Refining a nanobody against an Hpt domain-containing protein

The target is an Hpt domain-containing protein from a Verrucomicrobiota bacterium: MGSIHSDPRQLPLLDYHQLETFAVIGVADYLRLLTEVIEDIPKQMDQIRAAIQEGNVPQILARAHGLRGLVAYFGCVAMTESLAQLEKQEHFPPAQATAIHAELQSVWQQSLAALNAWQQSLPSSSP

The starting nanobody, numbered sequentially along its chain, is: QVQLQESGGGLVQAGGSLRLSCAASGNTFSDDDVGWYRQAPGKEREFVAAILWGDYTLYADSVKGRFTISRDNAKNTVYLQMNSLKPEDTAVYYCASDSGKYWGQGTQVTVSS

A model of the two together, with the target as the first chain:
Amino acid sequence: MGSIHSDPRQLPLLDYHQLETFAVIGVADYLRLLTEVIEDIPKQMDQIRAAIQEGNVPQILARAHGLRGLVAYFGCVAMTESLAQLEKQEHFPPAQATAIHAELQSVWQQSLAALNAWQQSLPSSSP
Amino acid sequence: QVQLQESGGGLVQAGGSLRLSCAASGNTFSDDDVGWYRQAPGKEREFVAAILWGDYTLYADSVKGRFTISRDNAKNTVYLQMNSLKPEDTAVYYCASDSGKYWGQGTQVTVSS
């Protein structure tokens, strides 16, 4: 057995303890940073797809590693594991680019919904 | 286990430059996020910049274009290059790692007009 491949349904989407600790630093700064990240993450997923289509394995791994660090910083556990699994792949057939992107997009959309719900639950997140 | 030490603070005239260093002992920074935060007297601590895995960088709007964060993994050190300093940048600057789990003691930056 030894399968550590994550099924998003088997992992929490977010590390709420990490999010609460980080938000103590400054809620306004965190929310502003999150807004920038929300817009940038789809662009980075597109860059991973493009790198797979080009067969550029060093670029695939570099972009997956960078994106994993970004989503981990914001406590996105399921995304972090999905990207860790991508980094462990030995082969990246260009024909898999769309499927890999769709899988990442699906996990991200669930993670984003959870982030938005968490954000709405903060006492000082809205006037 | 992780010990962080800031250095490079001091007094500088407006328009000047400083480079802050955050050195870690005991562990490497290569799989850690590292951030710089600052706190002026009577104000809340605020985010300045962070460098993440794969050297992805984040900046507060107030410092974009003036400050640059970078990492030298061989020296286990993160730098904050601060250019075009303004009196409003006067604060104690702290580095923090692992999403704020570990903090340094701070280094004073004073920008005079």

All structures and binding changes here come from computational modeling rather than measurement.

Round 1 makes the binder substitutions A50V and Y56G. A50 only grazes target Y73, while Y56 hydrogen-bonds to target D40 and rests against Q44 and L70. The pair is predicted to leave binding about as it is, so the starting design remains the running best. V50 meets target Y73 and G56 makes no stable contact, so a gain may offset a loss, or neither may matter much.

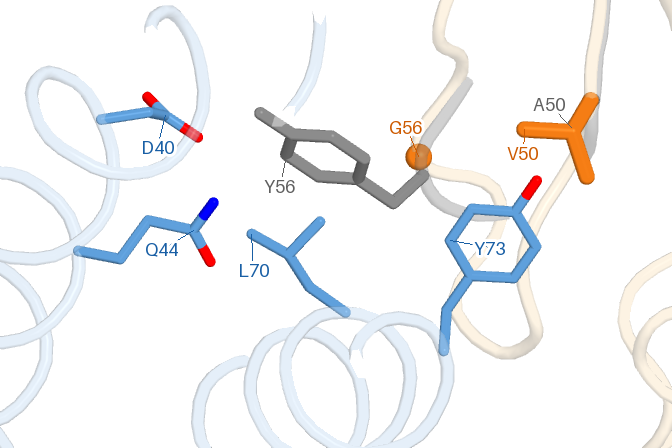
Y56G and A50V near target D40, Q44, L70 and Y73, with old side chains gray, new ones orange and target residues blue. The close-ups each come from a single predicted structure, whose polar contacts are dashed; only those that persist from model to model count as bonds in the text.

Round 2 combines W53I in CDR2 with G100L in CDR3. W53 lies against target R68 and G69, and G100 has no lasting contact. The binder's predicted hold tightens, and both substitutions are carried forward. I53 meets target H65 and G69, L100 reaches target F22 and I25, and binder Y37 gains a hydrogen bond to target Y73. Covering hydrophobic surface with leucine plausibly helps, though either substitution could be responsible.

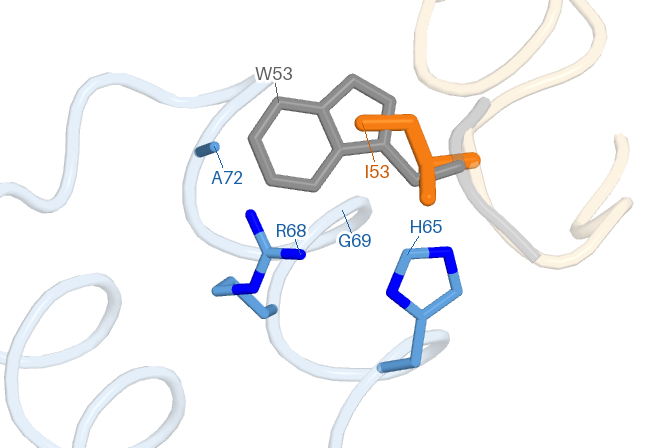
W53I beside target H65, R68, G69 and A72.

Round 3 tries L100F, where leucine touches target F22 and I25. The variant is predicted to perform on par with the running best, and leucine stays. The ring also reaches target T21, but leucine apparently covers this patch well enough.

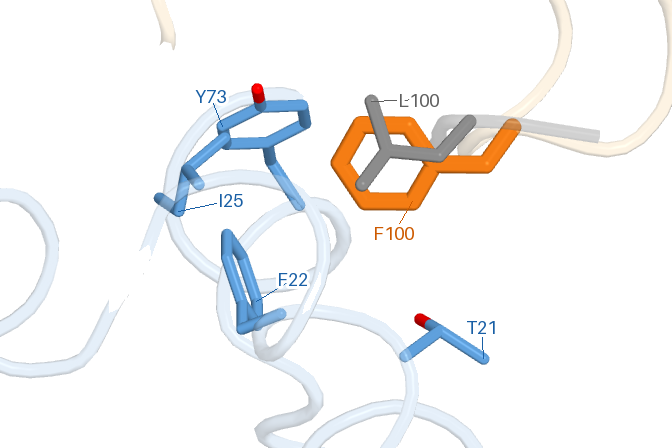
L100F beside target T21, F22, I25 and Y73.

Round 4 introduces L52K in CDR2, where leucine sits against target L70 and Y73. Modeling suggests a large loss of affinity, so L52 stays. The variant has no reliable placement on the target, perhaps because burying a charge among hydrophobic residues is costly.

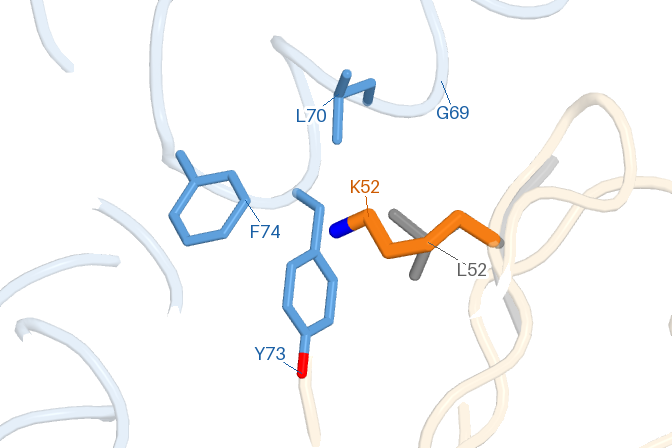
L52K laid onto the earlier design's pose, near target G69, L70, Y73 and F74.

Round 5 pairs D33L in CDR1 with L52M. Both original residues touch target Y73, and L52 also touches target L70. The pair greatly weakens predicted binding and is dropped. The modeled complex is too uncertain to show which substitution does the damage.

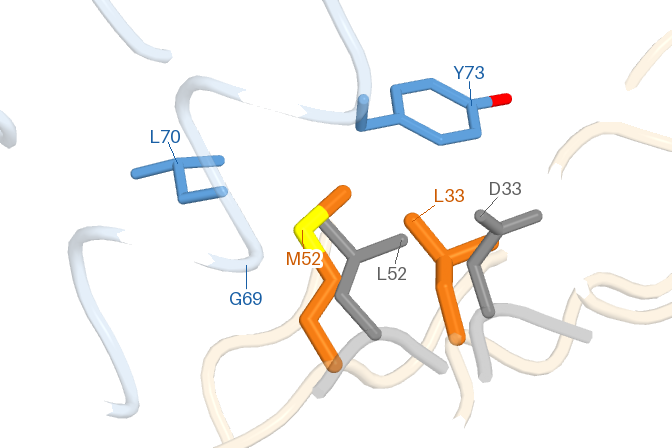
L52M and D33L with target G69, L70 and Y73.

Round 6 makes L52V and I53F. L52 contacts target L70 and Y73, and I53 contacts target H65 and G69. The modeled hold loosens, and neither is kept. F53 adds target R68, V52 trades target L70 for G69, and binder Y37 loses its hydrogen bond. Valine may be too short here, although the two effects cannot be separated.

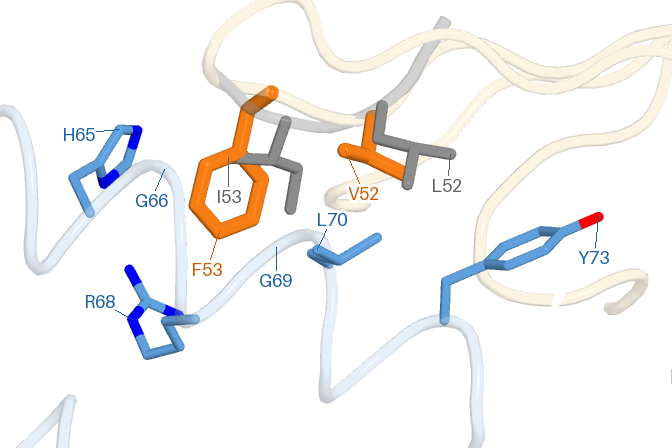
I53F and L52V near target H65, R68, G69, L70 and Y73.

Round 7 tests D33M, replacing the aspartate beside target Y73. The variant performs far worse than the running best in the model and is discarded. Methionine still touches that tyrosine, so the contacts do not explain the loss. The position may prefer a polar or acidic group.

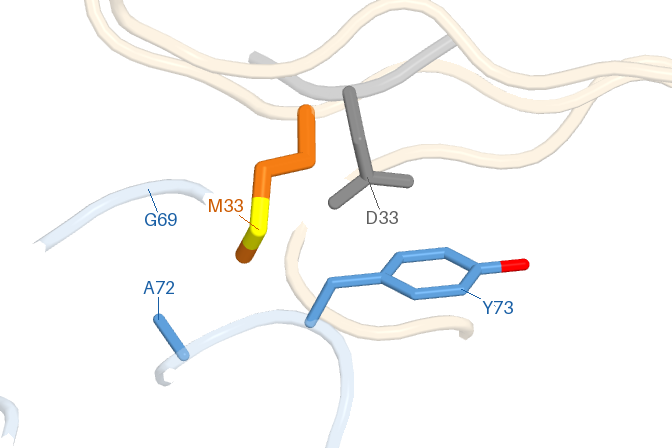
D33M beside target G69, A72 and Y73.

Round 8 combines Y59A and S99W. Y59 only brushes target L33 and E36, while S99 hydrogen-bonds to target Q18. Modeling suggests that the binder loses affinity, and both are set aside. W99 spreads over target Q18, F22, A72 and Y73, but the hydrogen bonds from binder S99 and Y37 disappear. Tryptophan may be too bulky, or Y59 may help support its own loop.

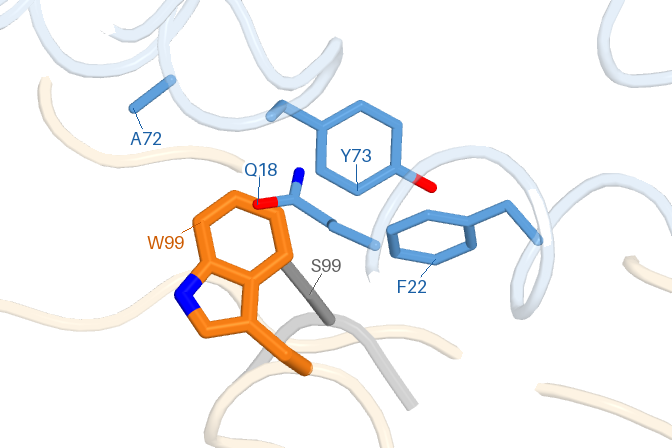
S99W among target Q18, F22, A72 and Y73.

Round 9 tries S99D, at the same serine bonded to target Q18. Its predicted effect is to weaken binding sharply, so serine stays. Aspartate preserves that bond, but may be costly to strip of water near the target's aromatic rings. Elsewhere, binder Y37 loses its hydrogen bond, while target R32 gains one to the backbone of binder Y59 and comes near the like-charged binder K64.

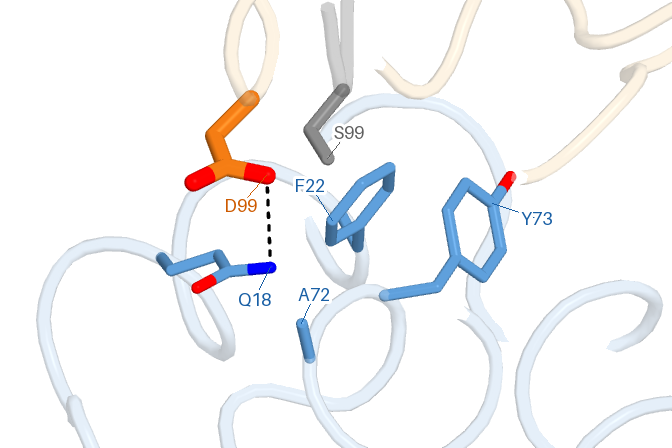
S99D among target Q18, F22, A72 and Y73.

Round 10 makes D31Q and L52V. D31 skims target H65, and L52 leans on target L70 and Y73. The predicted hold loosens, leaving the running best unchanged. Q31 finds no stable partner, and V52 again touches target G69 and Y73 without reaching L70. Either could contribute.

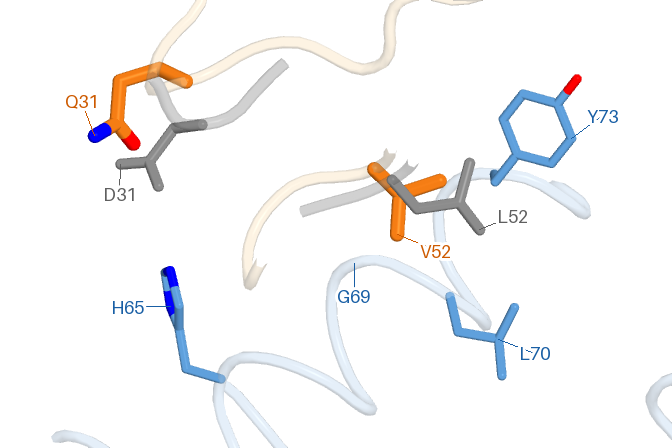
L52V and D31Q near target H65, G69, L70 and Y73.

Round 11 lengthens the acidic side chain beside target Y73 with D33E. The variant is predicted to outperform the running best and replaces it. E33 still touches that tyrosine, binder D31 settles against target H65, and the backbone of binder Y59 bonds to target R32. On the other hand, binder K64 nears that arginine, binder Y37 loses its hydrogen bond, and binder L58 leaves target F74. Extra reach with the same charge may let the binder seat better overall.

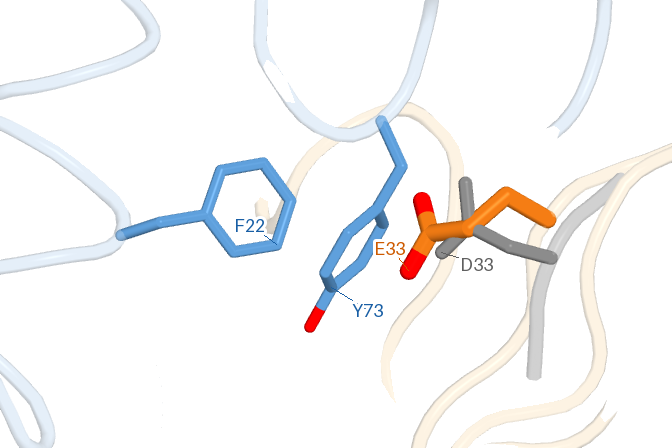
D33E beside target F22 and Y73.

Round 12 pairs F29L with L100N. F29 has no persistent target contact, while L100 now covers target T21, F22 and I25. Modeling suggests a steep loss of affinity, and neither is kept. Binder L29 stays out of contact and N100 retains only target I25, while the new contacts of binder D31 and Y59 vanish. A polar amide probably suits this hydrophobic patch poorly, though F29L could also disturb CDR1.

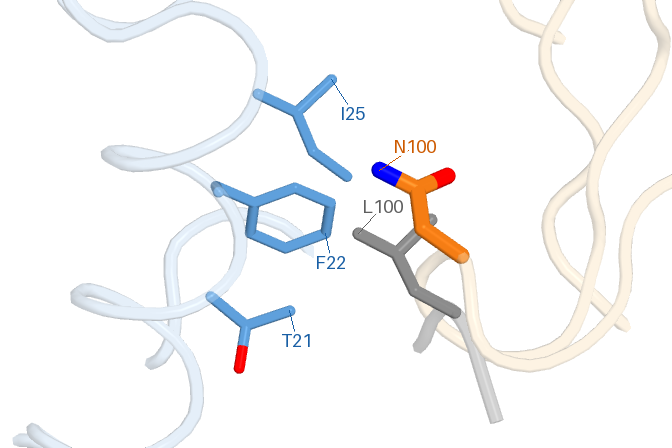
L100N beside target T21, F22 and I25.

Round 13 combines the reversion E33D with L100P. E33 touches target Y73, and L100 touches target T21, F22 and I25. The pair greatly weakens computed binding and is dropped. D33 keeps its contact, but P100 reaches only target I25, and binder D31 and S99 lose target H65 and F22, respectively. Proline probably covers too little or bends the loop, on top of the cost of undoing D33E.

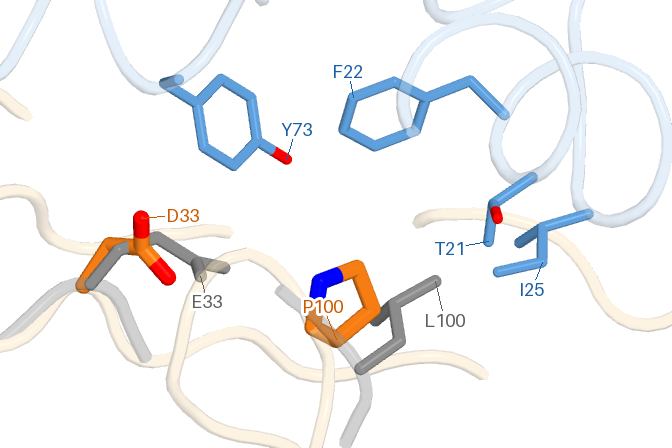
L100P and E33D near target T21, F22, I25 and Y73.

Round 14 makes L52F and L58F. L52 lies against target G69, L70 and Y73, and L58 against target L33 and Y73. The predicted hold loosens drastically, so both leucines stay. No dependable bound arrangement emerges, possibly because the larger rings crowd the space around target Y73.

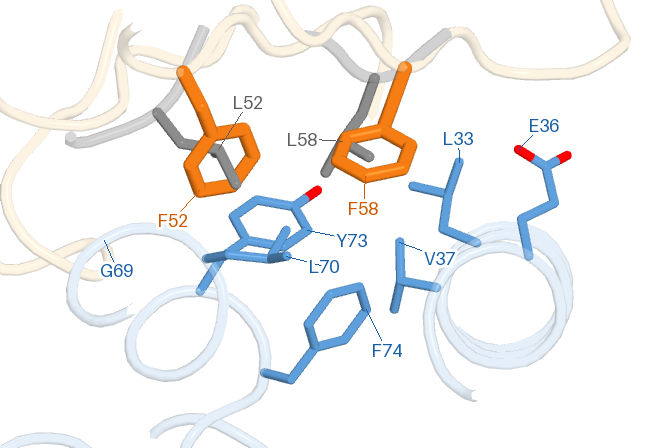
L58F and L52F with target L33, G69, L70, Y73 and F74.

Round 15 tests L52V alone, shortening the side chain that meets target G69, L70 and Y73. The variant is predicted to fare far worse than the running best and is discarded. V52 misses target L70 and binder D31 loses target H65, although binder E33 and A50 pick up target F22 and Y73, respectively. Valine is therefore unfavorable on its own, probably for lack of reach.

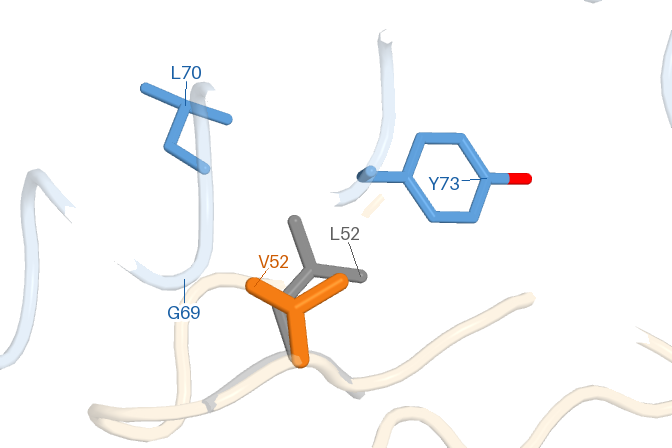
L52V beside target G69, L70 and Y73.

Round 16 pairs L58S with L100Y. L58 contacts target L33 and Y73, and L100 contacts target T21, F22 and I25. Modeling suggests that the binder loses much affinity, and neither is kept. Its placement becomes uncertain, so contacts offer no explanation. Serine may leave a gap, or tyrosine may fit poorly.

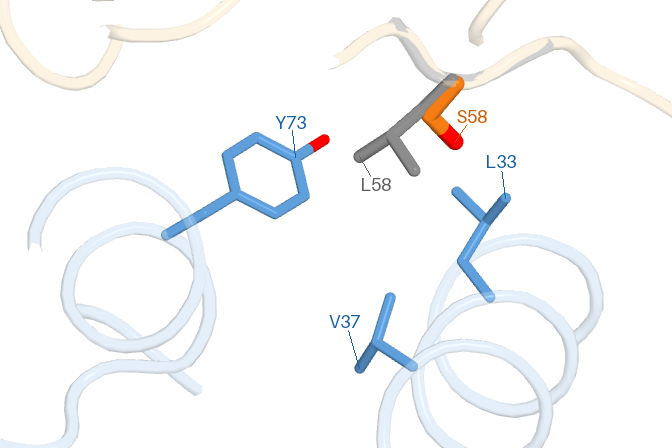
L58S laid onto the earlier design's pose, near target L33, V37 and Y73.

Round 17 combines Y56A and S99F. Y56 hydrogen-bonds to target D40 and touches L70, while S99 now rests against target F22. The pair strengthens predicted binding and is carried forward. F99 spans target Q18, F22, A72 and Y73, and A56 only grazes target L70. Binder A50 meets target Y73, binder D61 gains a backbone hydrogen bond with target D29 despite their like charges, and binder K64 loses its salt bridge to target E36. Aromatic burial at position 99 plausibly outweighs the losses, but neither substitution is tested alone.

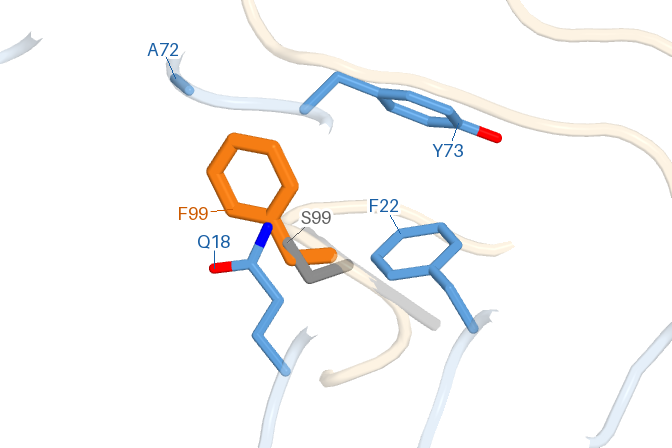
S99F among target Q18, F22, A72 and Y73.

The best design overall carries D33E, W53I, Y56A, S99F and G100L, and is predicted to bind far better than the start: QVQLQESGGGLVQAGGSLRLSCAASGNTFSDDEVGWYRQAPGKEREFVAAILIGDATLYADSVKGRFTISRDNAKNTVYLQMNSLKPEDTAVYYCASDFLKYWGQGTQVTVSS

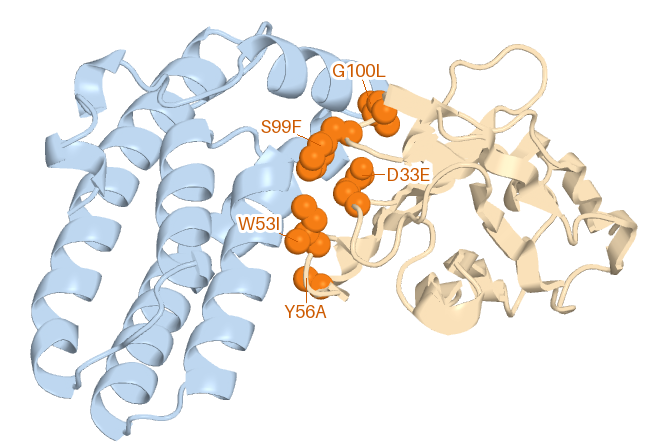
The final complex, with the target pale blue, the binder pale orange and side chains that differ from the start as orange spheres.

The predictions favor a binder that covers the target's helical surface around F22, I25, L70 and Y73 with closely fitting hydrophobic side chains. On the binder, that means leucine at 52 and leucine or phenylalanine at 100. Isoleucine at 53, leucine at 58 and phenylalanine at 99 also belong to the favored interface, though their support comes from paired substitutions. Position 33 does best with glutamate, ahead of aspartate, while 56 can be small.

The predictions disfavor valine or lysine at binder position 52, methionine at 33 and aspartate at 99. Paired substitutions also caution against asparagine, proline or tyrosine at 100, and against shrinking or enlarging L58. A side chain that simply touches more of the target does not reliably improve predicted binding, since its size and polarity must also suit the site.